Q: The target is a bacterial nuclear transport factor 2 family protein, with this sequence: MTEPREIATQFFEAFARRDAETMGSLYRDDATFSDPAFPDLDAQGVRDMWSMLLSRSKDLAITFEVLGENGAVVQTRWVARYTFSGTGRKVENIVTSSQTIVGGKIQKQVDAFDFWRWSGQALGLSGKLLGWSGFLRKKVQGVAAKGLATFREKRRQTS

The starting minibinder is: SAIAAEVGSLRYLYRLFKPDYKKLRKKVRRQRRAGAKDGEAKADAEEFEEMEKVLKSLLRIAKALKKAAKDPKDVEDLQELIEKFEALLA

A model of the two together, with the target as the first chain:
């Protein structure tokens, strides 16, 4: 059976080469995902989310380092570098992923990053001064959810 | 310039919040006229107050940036933003 660490490595190598199909195939059908922008996704939601992010960003590039594993859980630190389309600002977002591997696939993924740091990079001075606000975080979550819903609807119409 | 980049961020945030603020203000004003005090009305009023605080903070930032701006184009752009935020908050 494939080691949990190797599954995480395959996932992030696929991400680095912009292979959303392989990333999506590594999730179990019962998988769950959360991060600060997408707090509650099911398996098809997370597959669509990675597809959306890679399809909409031409300059998104990631580097990663698998930090280790504890039982079935693998932790990976990765850095996303991209242009935030809303403001044109460059973002370098540092993310820690915890992936729970069951049956050679990802059953649960929790991504964490510093939302305040992100908001300062993406939104400038205004983001630095407002990044503490739970209201800004909720607004970002709403925009993210709407963007994903629109992306998923278009895929159903053009299949 | 650095100030021009901040103008871009303020424009983005204005466009992002304007429709939600107008919709929520209308809802909260209607609820207040009707005397509504249930959990939904209380949550809406809290959200409205928080969004208003955010917009007022953006207005203060625009004003501070205008005072620091040296490029006439940045001053003009910031004055337009100030007027937009003031009209929205009026």
């Amino acid at each position: 059976m494939t080691e949990p660490r190797e599954i995480a490595t395959q996932f992030f190598e696929a991400f680095a080469r912009r292979d959303a199909e392989t990333m999506g195939s590594l999730y179990r059908d019962d998988a769950t995902f959360s991060d600060p922008a997408f707090p509650d996704l099911d398996a098809q939601g997370v597959r669509d989310m990675w597809s959306m992010l890679l399809s909409r960003s031409k300059d998104l590039a990631i580097t990663f380092e698998v930090l280790g594993e504890n039982g079935a859980v693998v932790q990976t630190r990765w850095v996303a570098r991209y242009t935030f389309s809303g403001t044109g600002r460059k973002v370098e977002n540092i993310v820690t992923s915890s992936q729970t591997i069951v049956g050679g696939k990802i059953q649960k993924q929790v991504d964490a990053f510093d939302f305040w740091r992100w908001s300062g990079q993406a939104l400038g001075l205004s983001g630095k001064l407002l990044g503490w606000s739970g209201f800004l975080r909720k607004k970002v979550q709403g925009v993210a959810a709407k963007g994903l819903a629109t992306f998923r609807e278009k895929r159903r119409q053009t299949s | 310039s650095a100030i021009a980049a901040e103008v871009g961020s303020l424009r983005y945030l204005y466009r992002l919040f304007k429709p939600d603020y107008k919709k929520l203000r209308k809802k909260v004003r209607r609820q207040r006229r009707a005397g509504a005090k249930d959990g939904e009305a209380k949550a809406d009023a809290e959200e409205f107050e928080e969004m208003e605080k955010v917009l007022k903070s953006l207005l203060r930032i625009a004003k501070a940036l205008k005072k620091a701006a040296k490029d006439p184009k940045d001053v003009e752009d910031l004055q337009e933003l100030i007027e937009k935020f003031e009209a929205l908050l009026a």

A: Every structure and every effect on binding discussed here is a computational prediction, not a measurement.

Q: Going by the predictions, is E6P/L13N something I'd regret ordering?

A: Probably; predicted binding gets far worse. In the starting binder's first helix, Glu6 forms a salt bridge with target Arg89 and lies against target Leu125, hydrogen bonding to its backbone. Binder Leu13 touches target Leu123. After the changes, no reliable bound arrangement emerges. Proline lacks the carboxylate and can disturb a helix, while asparagine is a poor partner for leucine, so either could be responsible. The starting design remains the incumbent.

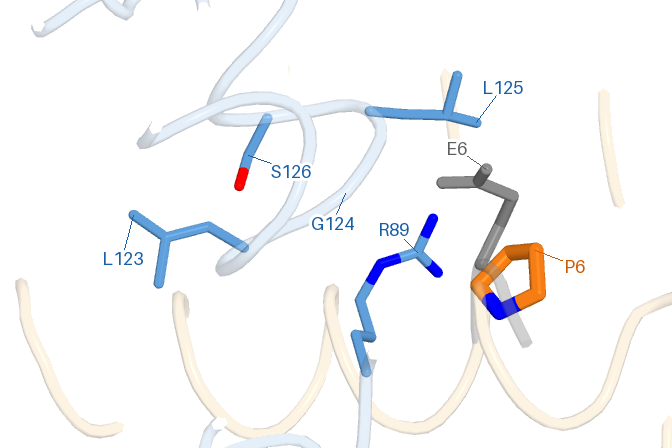
E6P near target Arg89 and Leu125, with the old side chain gray, the new one orange and target residues blue. In every panel, a dashed line is a polar contact in that particular model; the description keeps to bonds found in a majority of the models.

Q: Say whether M51E/I61L raises predicted binding.

A: It does, and this becomes the incumbent. Both changes are in the binder's second helix. Glu51 rests against target Phe135, as methionine did. Leu61 keeps isoleucine's contacts with target Ser126 and Leu129 and also reaches Leu125. Elsewhere, binder Phe17, Val54 and Ser57 gain contacts with target Leu130, Phe135 and Leu129, respectively, while binder Leu16 and Glu50 lose theirs. A snugger fit to the target's leucine-rich surface may explain the gain, but neither change can take the credit alone.

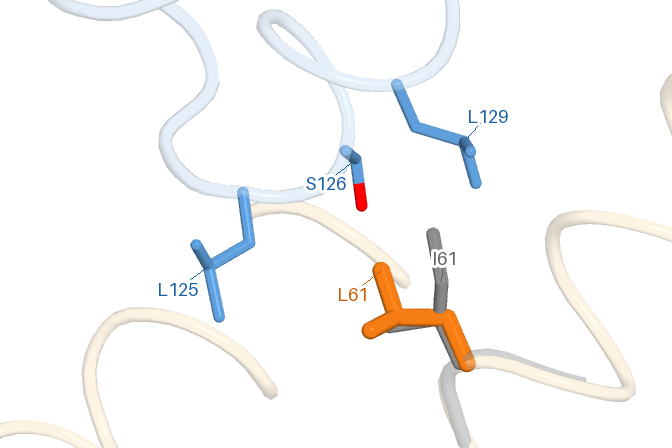
I61L with target Leu125, Ser126 and Leu129.

Q: What happens to predicted binding if we go with F17Q/S57V?

A: Nothing really; it's roughly unchanged. Binder Phe17, in the first helix, spans target Leu130, Phe135 and Lys139, whereas glutamine keeps only Phe135. Binder Val57 meets target Leu129 just as serine did. The ring's extra reach seems dispensable, unless valine makes up for its loss. The incumbent stays.

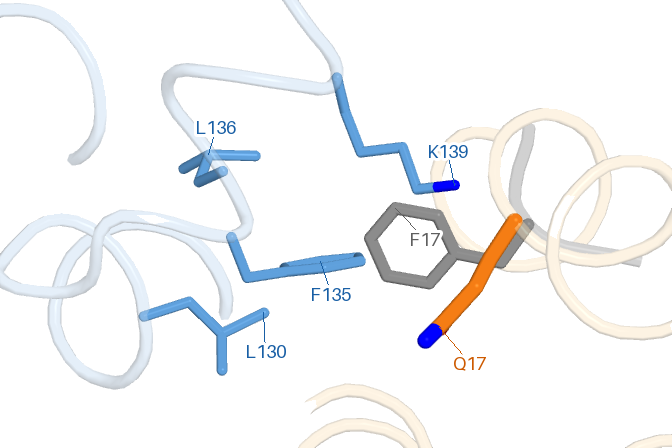
F17Q with target Leu130, Phe135 and Lys139.

Q: Could you give me your best estimate of whether A5Q/D20Y strengthens, weakens or preserves binding?

A: Weakens, by this estimate, so the pair is dropped. Binder position 5 hydrogen bonds to target Arg89 through its backbone, whether it is alanine or glutamine. Farther along the first helix, Asp20 forms a salt bridge with target Lys139, which the uncharged tyrosine only grazes. Losing that charge pair is the likelier cause, though glutamine may contribute.

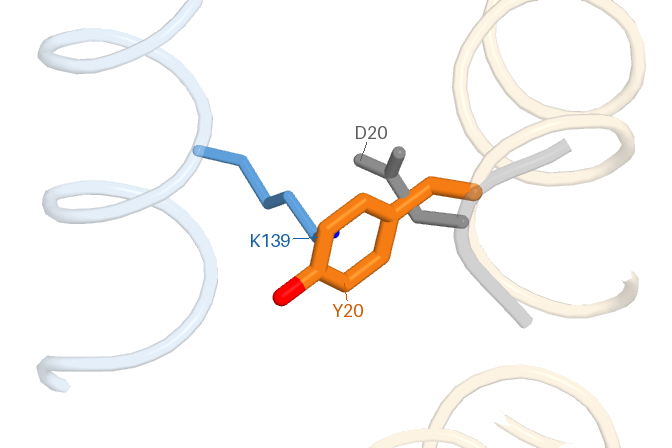
D20Y with target Lys139.

Q: Is modelled binding worse or better with S9D/L10H?

A: Far worse, and the incumbent holds. Binder Ser9 hydrogen bonds to target Arg89 and to the backbone of Leu123, a residue it also leans on. Aspartate lies against both and trades those hydrogen bonds for a salt bridge with Arg89. Binder Leu10 hardly reaches target Ser126, while histidine hydrogen bonds to it. Binder Ala5 loses its backbone bond to Arg89. These exchanges don't readily explain so large a drop.

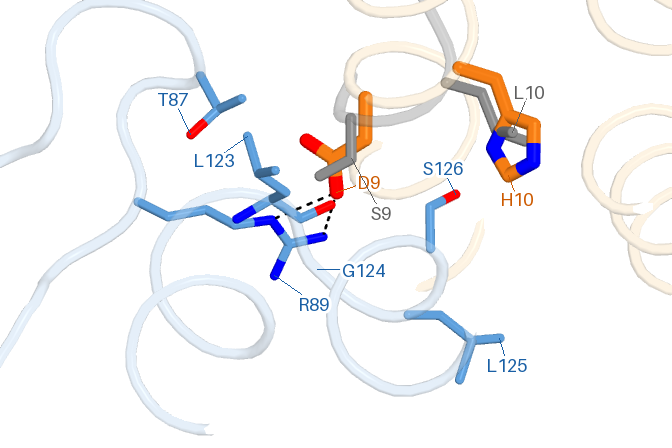
S9D and L10H with target Arg89, Leu123 and Ser126.

Q: Would the predictions make me regret ordering E6P/D20L?

A: Probably; binding is expected to be much weaker, so this is set aside. The changes remove the acids that pair with target Arg89 and Lys139, along with binder Glu6's hydrogen bond to the target's Leu125 backbone. Again the binder finds no trustworthy placement. Both designs with Pro6 behave this way, which casts suspicion on it, but each carries another change.

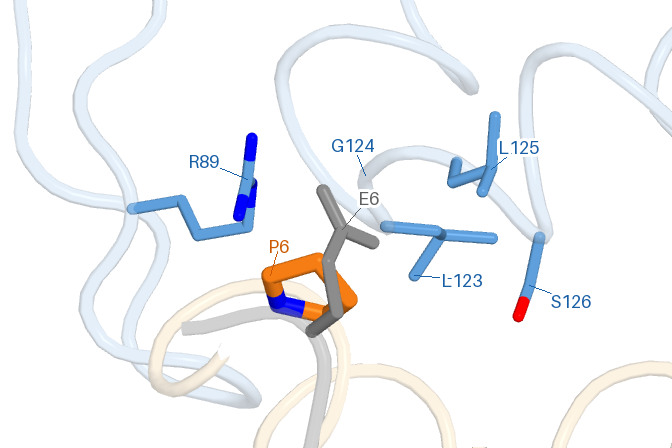
E6P with target Arg89, Leu125 and neighbouring residues.

Q: Say whether S9D alone raises computed binding.

A: It does, giving a new incumbent that also carries M51E/I61L. Binder Asp9 gives up serine's hydrogen bonds, stays against target Leu123 and forms a salt bridge with target Arg89. Binder Ala5 again loses its backbone bond. Arg89 now has both Glu6 and Asp9 of the binder as partners, and that charge pairing plausibly outweighs the losses. Since S9D/L10H differs from this design only at position 10, histidine appears to cause that earlier drop, despite its hydrogen bond.

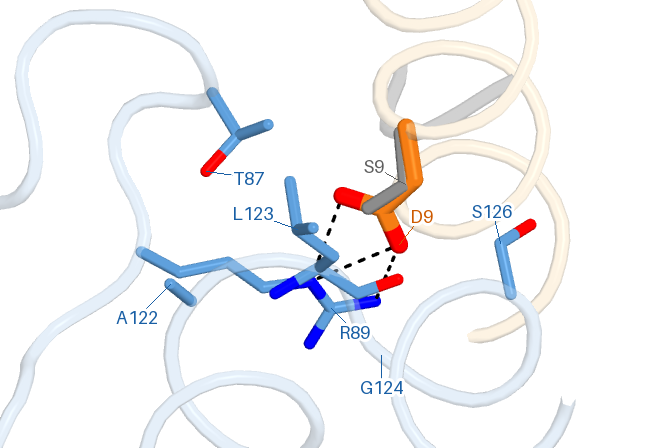
S9D with target Thr87, Arg89 and Leu123.

Q: What happens in the model if we go with V54F/L58H?

A: Predicted binding gets far weaker, and neither change is kept. In the binder's second helix, Phe54 retains valine's contacts with target Leu130 and Phe135 and adds Leu136. Binder Leu58 sits against target Ser126 and Leu130; histidine hydrogen bonds to Ser126 but leaves Leu130. Binder Phe17 also loses Leu130, and binder Ser57 and Leu61 lose target Leu129. The bulky ring may push the surfaces apart, or histidine may be too polar for this greasy patch.

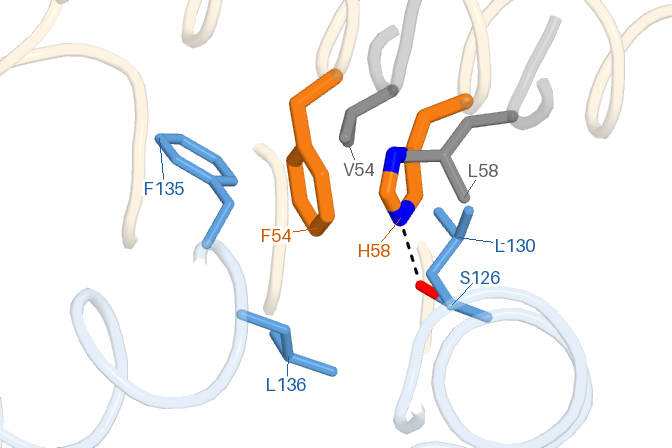
V54F and L58H with target Ser126, Leu130, Phe135 and Leu136.

Q: What's your best estimate: does K23R/E52R strengthen, weaken or preserve binding?

A: Preserves it, by this estimate. Binder positions 23 and 52, in the first and second helices, have no lasting contact with the target before or after. That is probably why even a charge reversal at 52 passes unnoticed. The incumbent is retained.

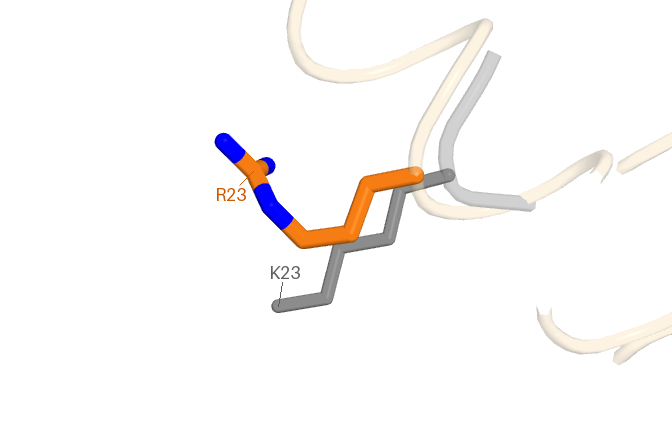
K23R, with no target residue close enough to be drawn.

Q: Is predicted binding worse or better with E6F?

A: Much worse, so Glu6 stays in the binder. Phenylalanine still lies against target Leu125, but it can make neither the salt bridge with target Arg89 nor the hydrogen bond to the Leu125 backbone. Binder Phe17 and Ser57 also lose touch with target Leu130 and Leu129, respectively. This single change suggests that glutamate's polar interactions anchor the binder, and that hydrophobic contact cannot replace them.

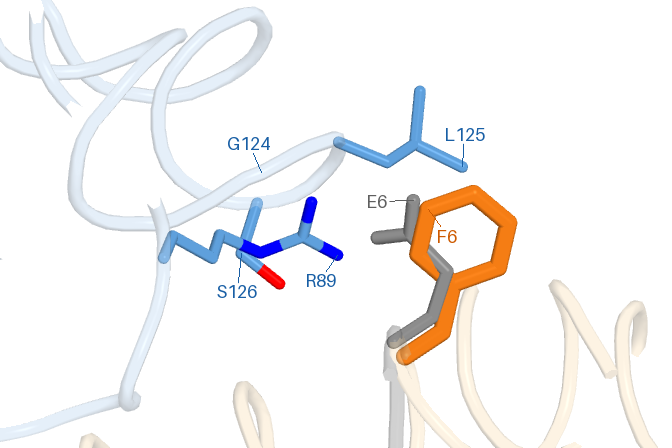
E6F with target Arg89 and Leu125.

Q: As far as predicted binding goes, would I regret ordering F17I/K70R?

A: Not really; it's about the same, and the incumbent stands. Binder Ile17 keeps target Phe135 but lets go of Leu130 and Lys139. Binder position 70, in a loop, has no persistent target contact as lysine or arginine. Binder Leu13 slips off target Leu123, and binder Leu58 off target Ser126, apparently at little cost.

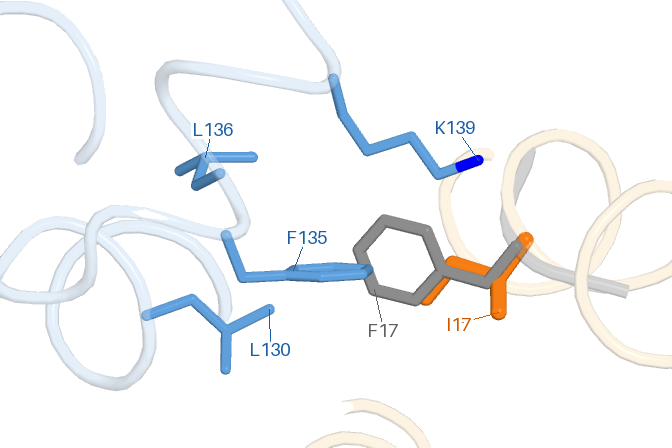
F17I with target Leu130, Phe135 and Lys139.

Q: Say whether F17I by itself raises predicted binding.

A: It doesn't; binding is essentially flat, so Phe17 remains. Binder Ile17 again touches only target Phe135, and binder Leu13 again loses target Leu123. With no accompanying change to mask a loss, this shows more directly that the aromatic ring is optional in the model. Phenylalanine, glutamine and isoleucine all reach Phe135, which may be enough here.

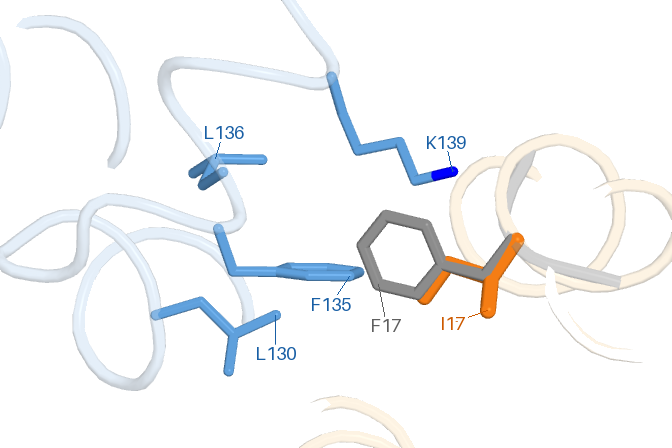
F17I alone, with target Leu130, Phe135, Leu136 and Lys139.

Q: What happens to expected binding if we go with A2K?

A: Very little; it's roughly unchanged. At the start of the binder's first helix, neither alanine nor lysine holds a contact with the target, so the added charge presumably has no partner. The incumbent keeps its place.

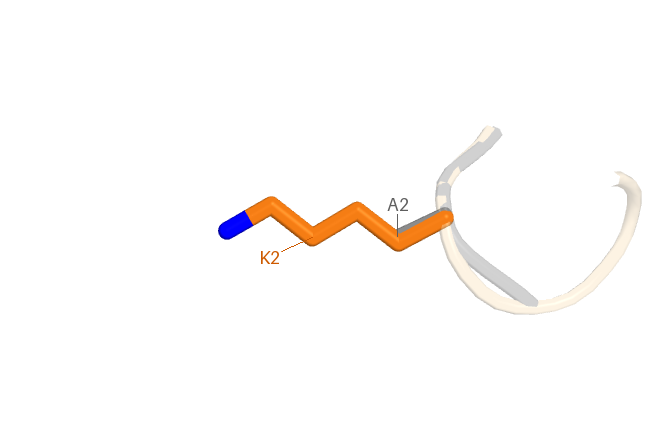
A2K, with no target residue near enough to be shown.

Q: Could you estimate whether A5S/E6G strengthens, weakens or preserves binding?

A: Weakens it greatly, by this estimate, and the pair is discarded. Binder position 5 only brushes target Arg89, as alanine or serine. Gly6 also just skims Arg89, giving up glutamate's salt bridge and its hold on target Leu125. Binder Leu58 and Leu61 lose target Ser126 and Leu129, respectively. Glycine may loosen the helix too. Serine's share is unknown, but every design that replaces Glu6 fares far worse.

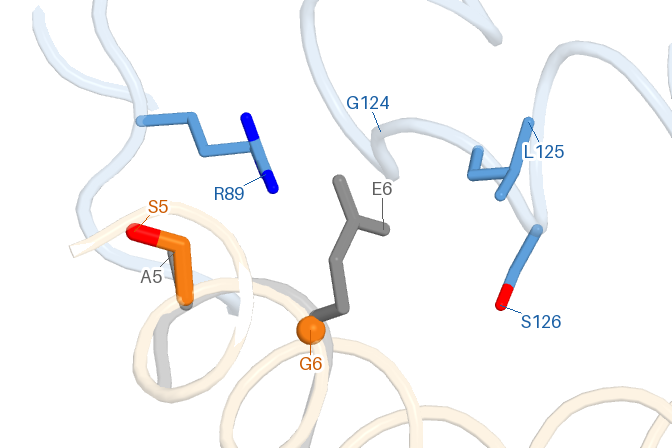
E6G and A5S with target Arg89 and Leu125.

Q: Is modelled binding worse or better with V54G?

A: Neither; it's about unchanged, and the incumbent stays. Binder Val54 nestles against target Leu130 and Phe135, while glycine scarcely reaches them. Those contacts therefore seem to contribute little. Tolerating a smaller residue says nothing about room for a larger one, though, so crowding by Phe54 remains a possible explanation for V54F/L58H.

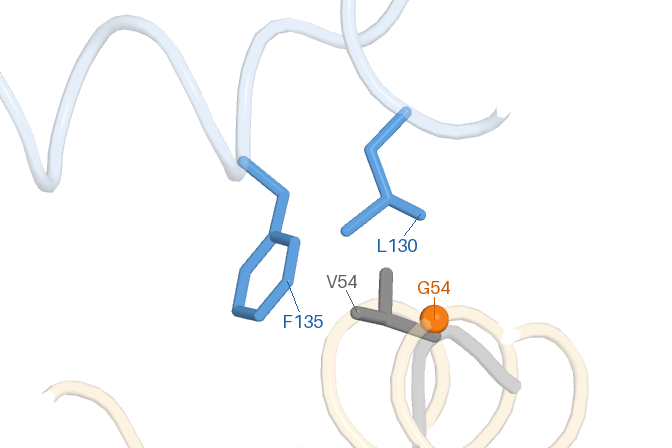
V54G with target Leu130 and Phe135.

Q: Is L61W an order I'd regret, judging by predicted binding?

A: Probably; it gets far worse, so the binder keeps Leu61. Leucine fits against target Leu125, Ser126 and Leu129. Tryptophan still contacts both leucines and hydrogen bonds to Ser126, but binder Leu13 loses target Leu123 and binder Leu58 loses Ser126. Similar losses are tolerated with F17I/K70R, so they don't explain the drop by themselves. The large ring may simply fit poorly where isoleucine and leucine are accommodated.

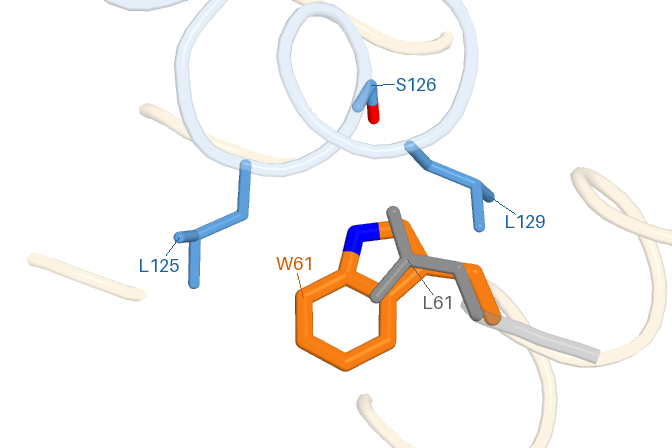
L61W with target Leu125, Ser126 and Leu129.

Q: Which design comes out best overall?

A: The one carrying S9D/M51E/I61L. It has a confidently modelled interface and is predicted to bind far better than the start. Its sequence is: SAIAAEVGDLRYLYRLFKPDYKKLRKKVRRQRRAGAKDGEAKADAEEFEEEEKVLKSLLRLAKALKKAAKDPKDVEDLQELIEKFEALLA

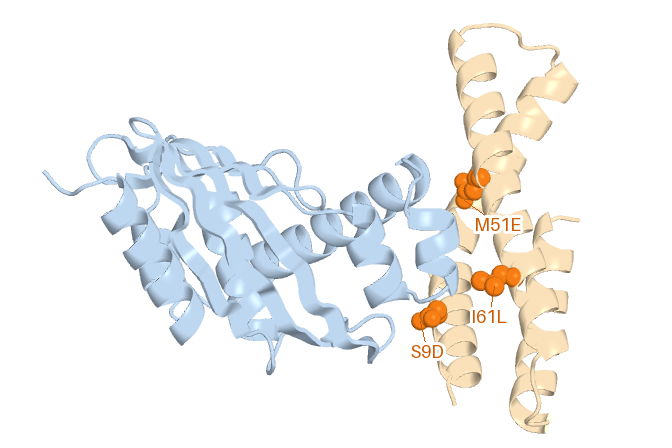
The final complex, with the target pale blue, the binder pale orange and the side chains that differ from the start as orange spheres.

Q: What does this target want from a binder?

A: The predictions favor acidic side chains facing the target's basic ones. Binder Glu6 has the strongest support, pairing with target Arg89 and hydrogen bonding to the Leu125 backbone. Binder Asp9 reinforces the pairing with Arg89, and binder Asp20 probably helps through target Lys139.

They also favor medium-sized aliphatic residues against the target's leucine-rich patch, with binder Leu58 at Leu130 and binder Leu61 at Leu125 and Leu129. Leu61 arrives together with Glu51, beside target Phe135, so their separate worth is unknown. Binder Tyr12 lies against target Phe84, Gly86, Thr87 and Leu123, but is never varied. Binder positions 17 and 54 tolerate smaller side chains, and the changes at 2, 23, 52 and 70 matter little.

The predictions argue against replacing binder Glu6, putting histidine at 10 or tryptophan at 61, and combining Phe54 with His58. Each of those last three options gains a hydrogen bond to target Ser126 yet is predicted to bind far worse, so an added contact is no guarantee of a better design.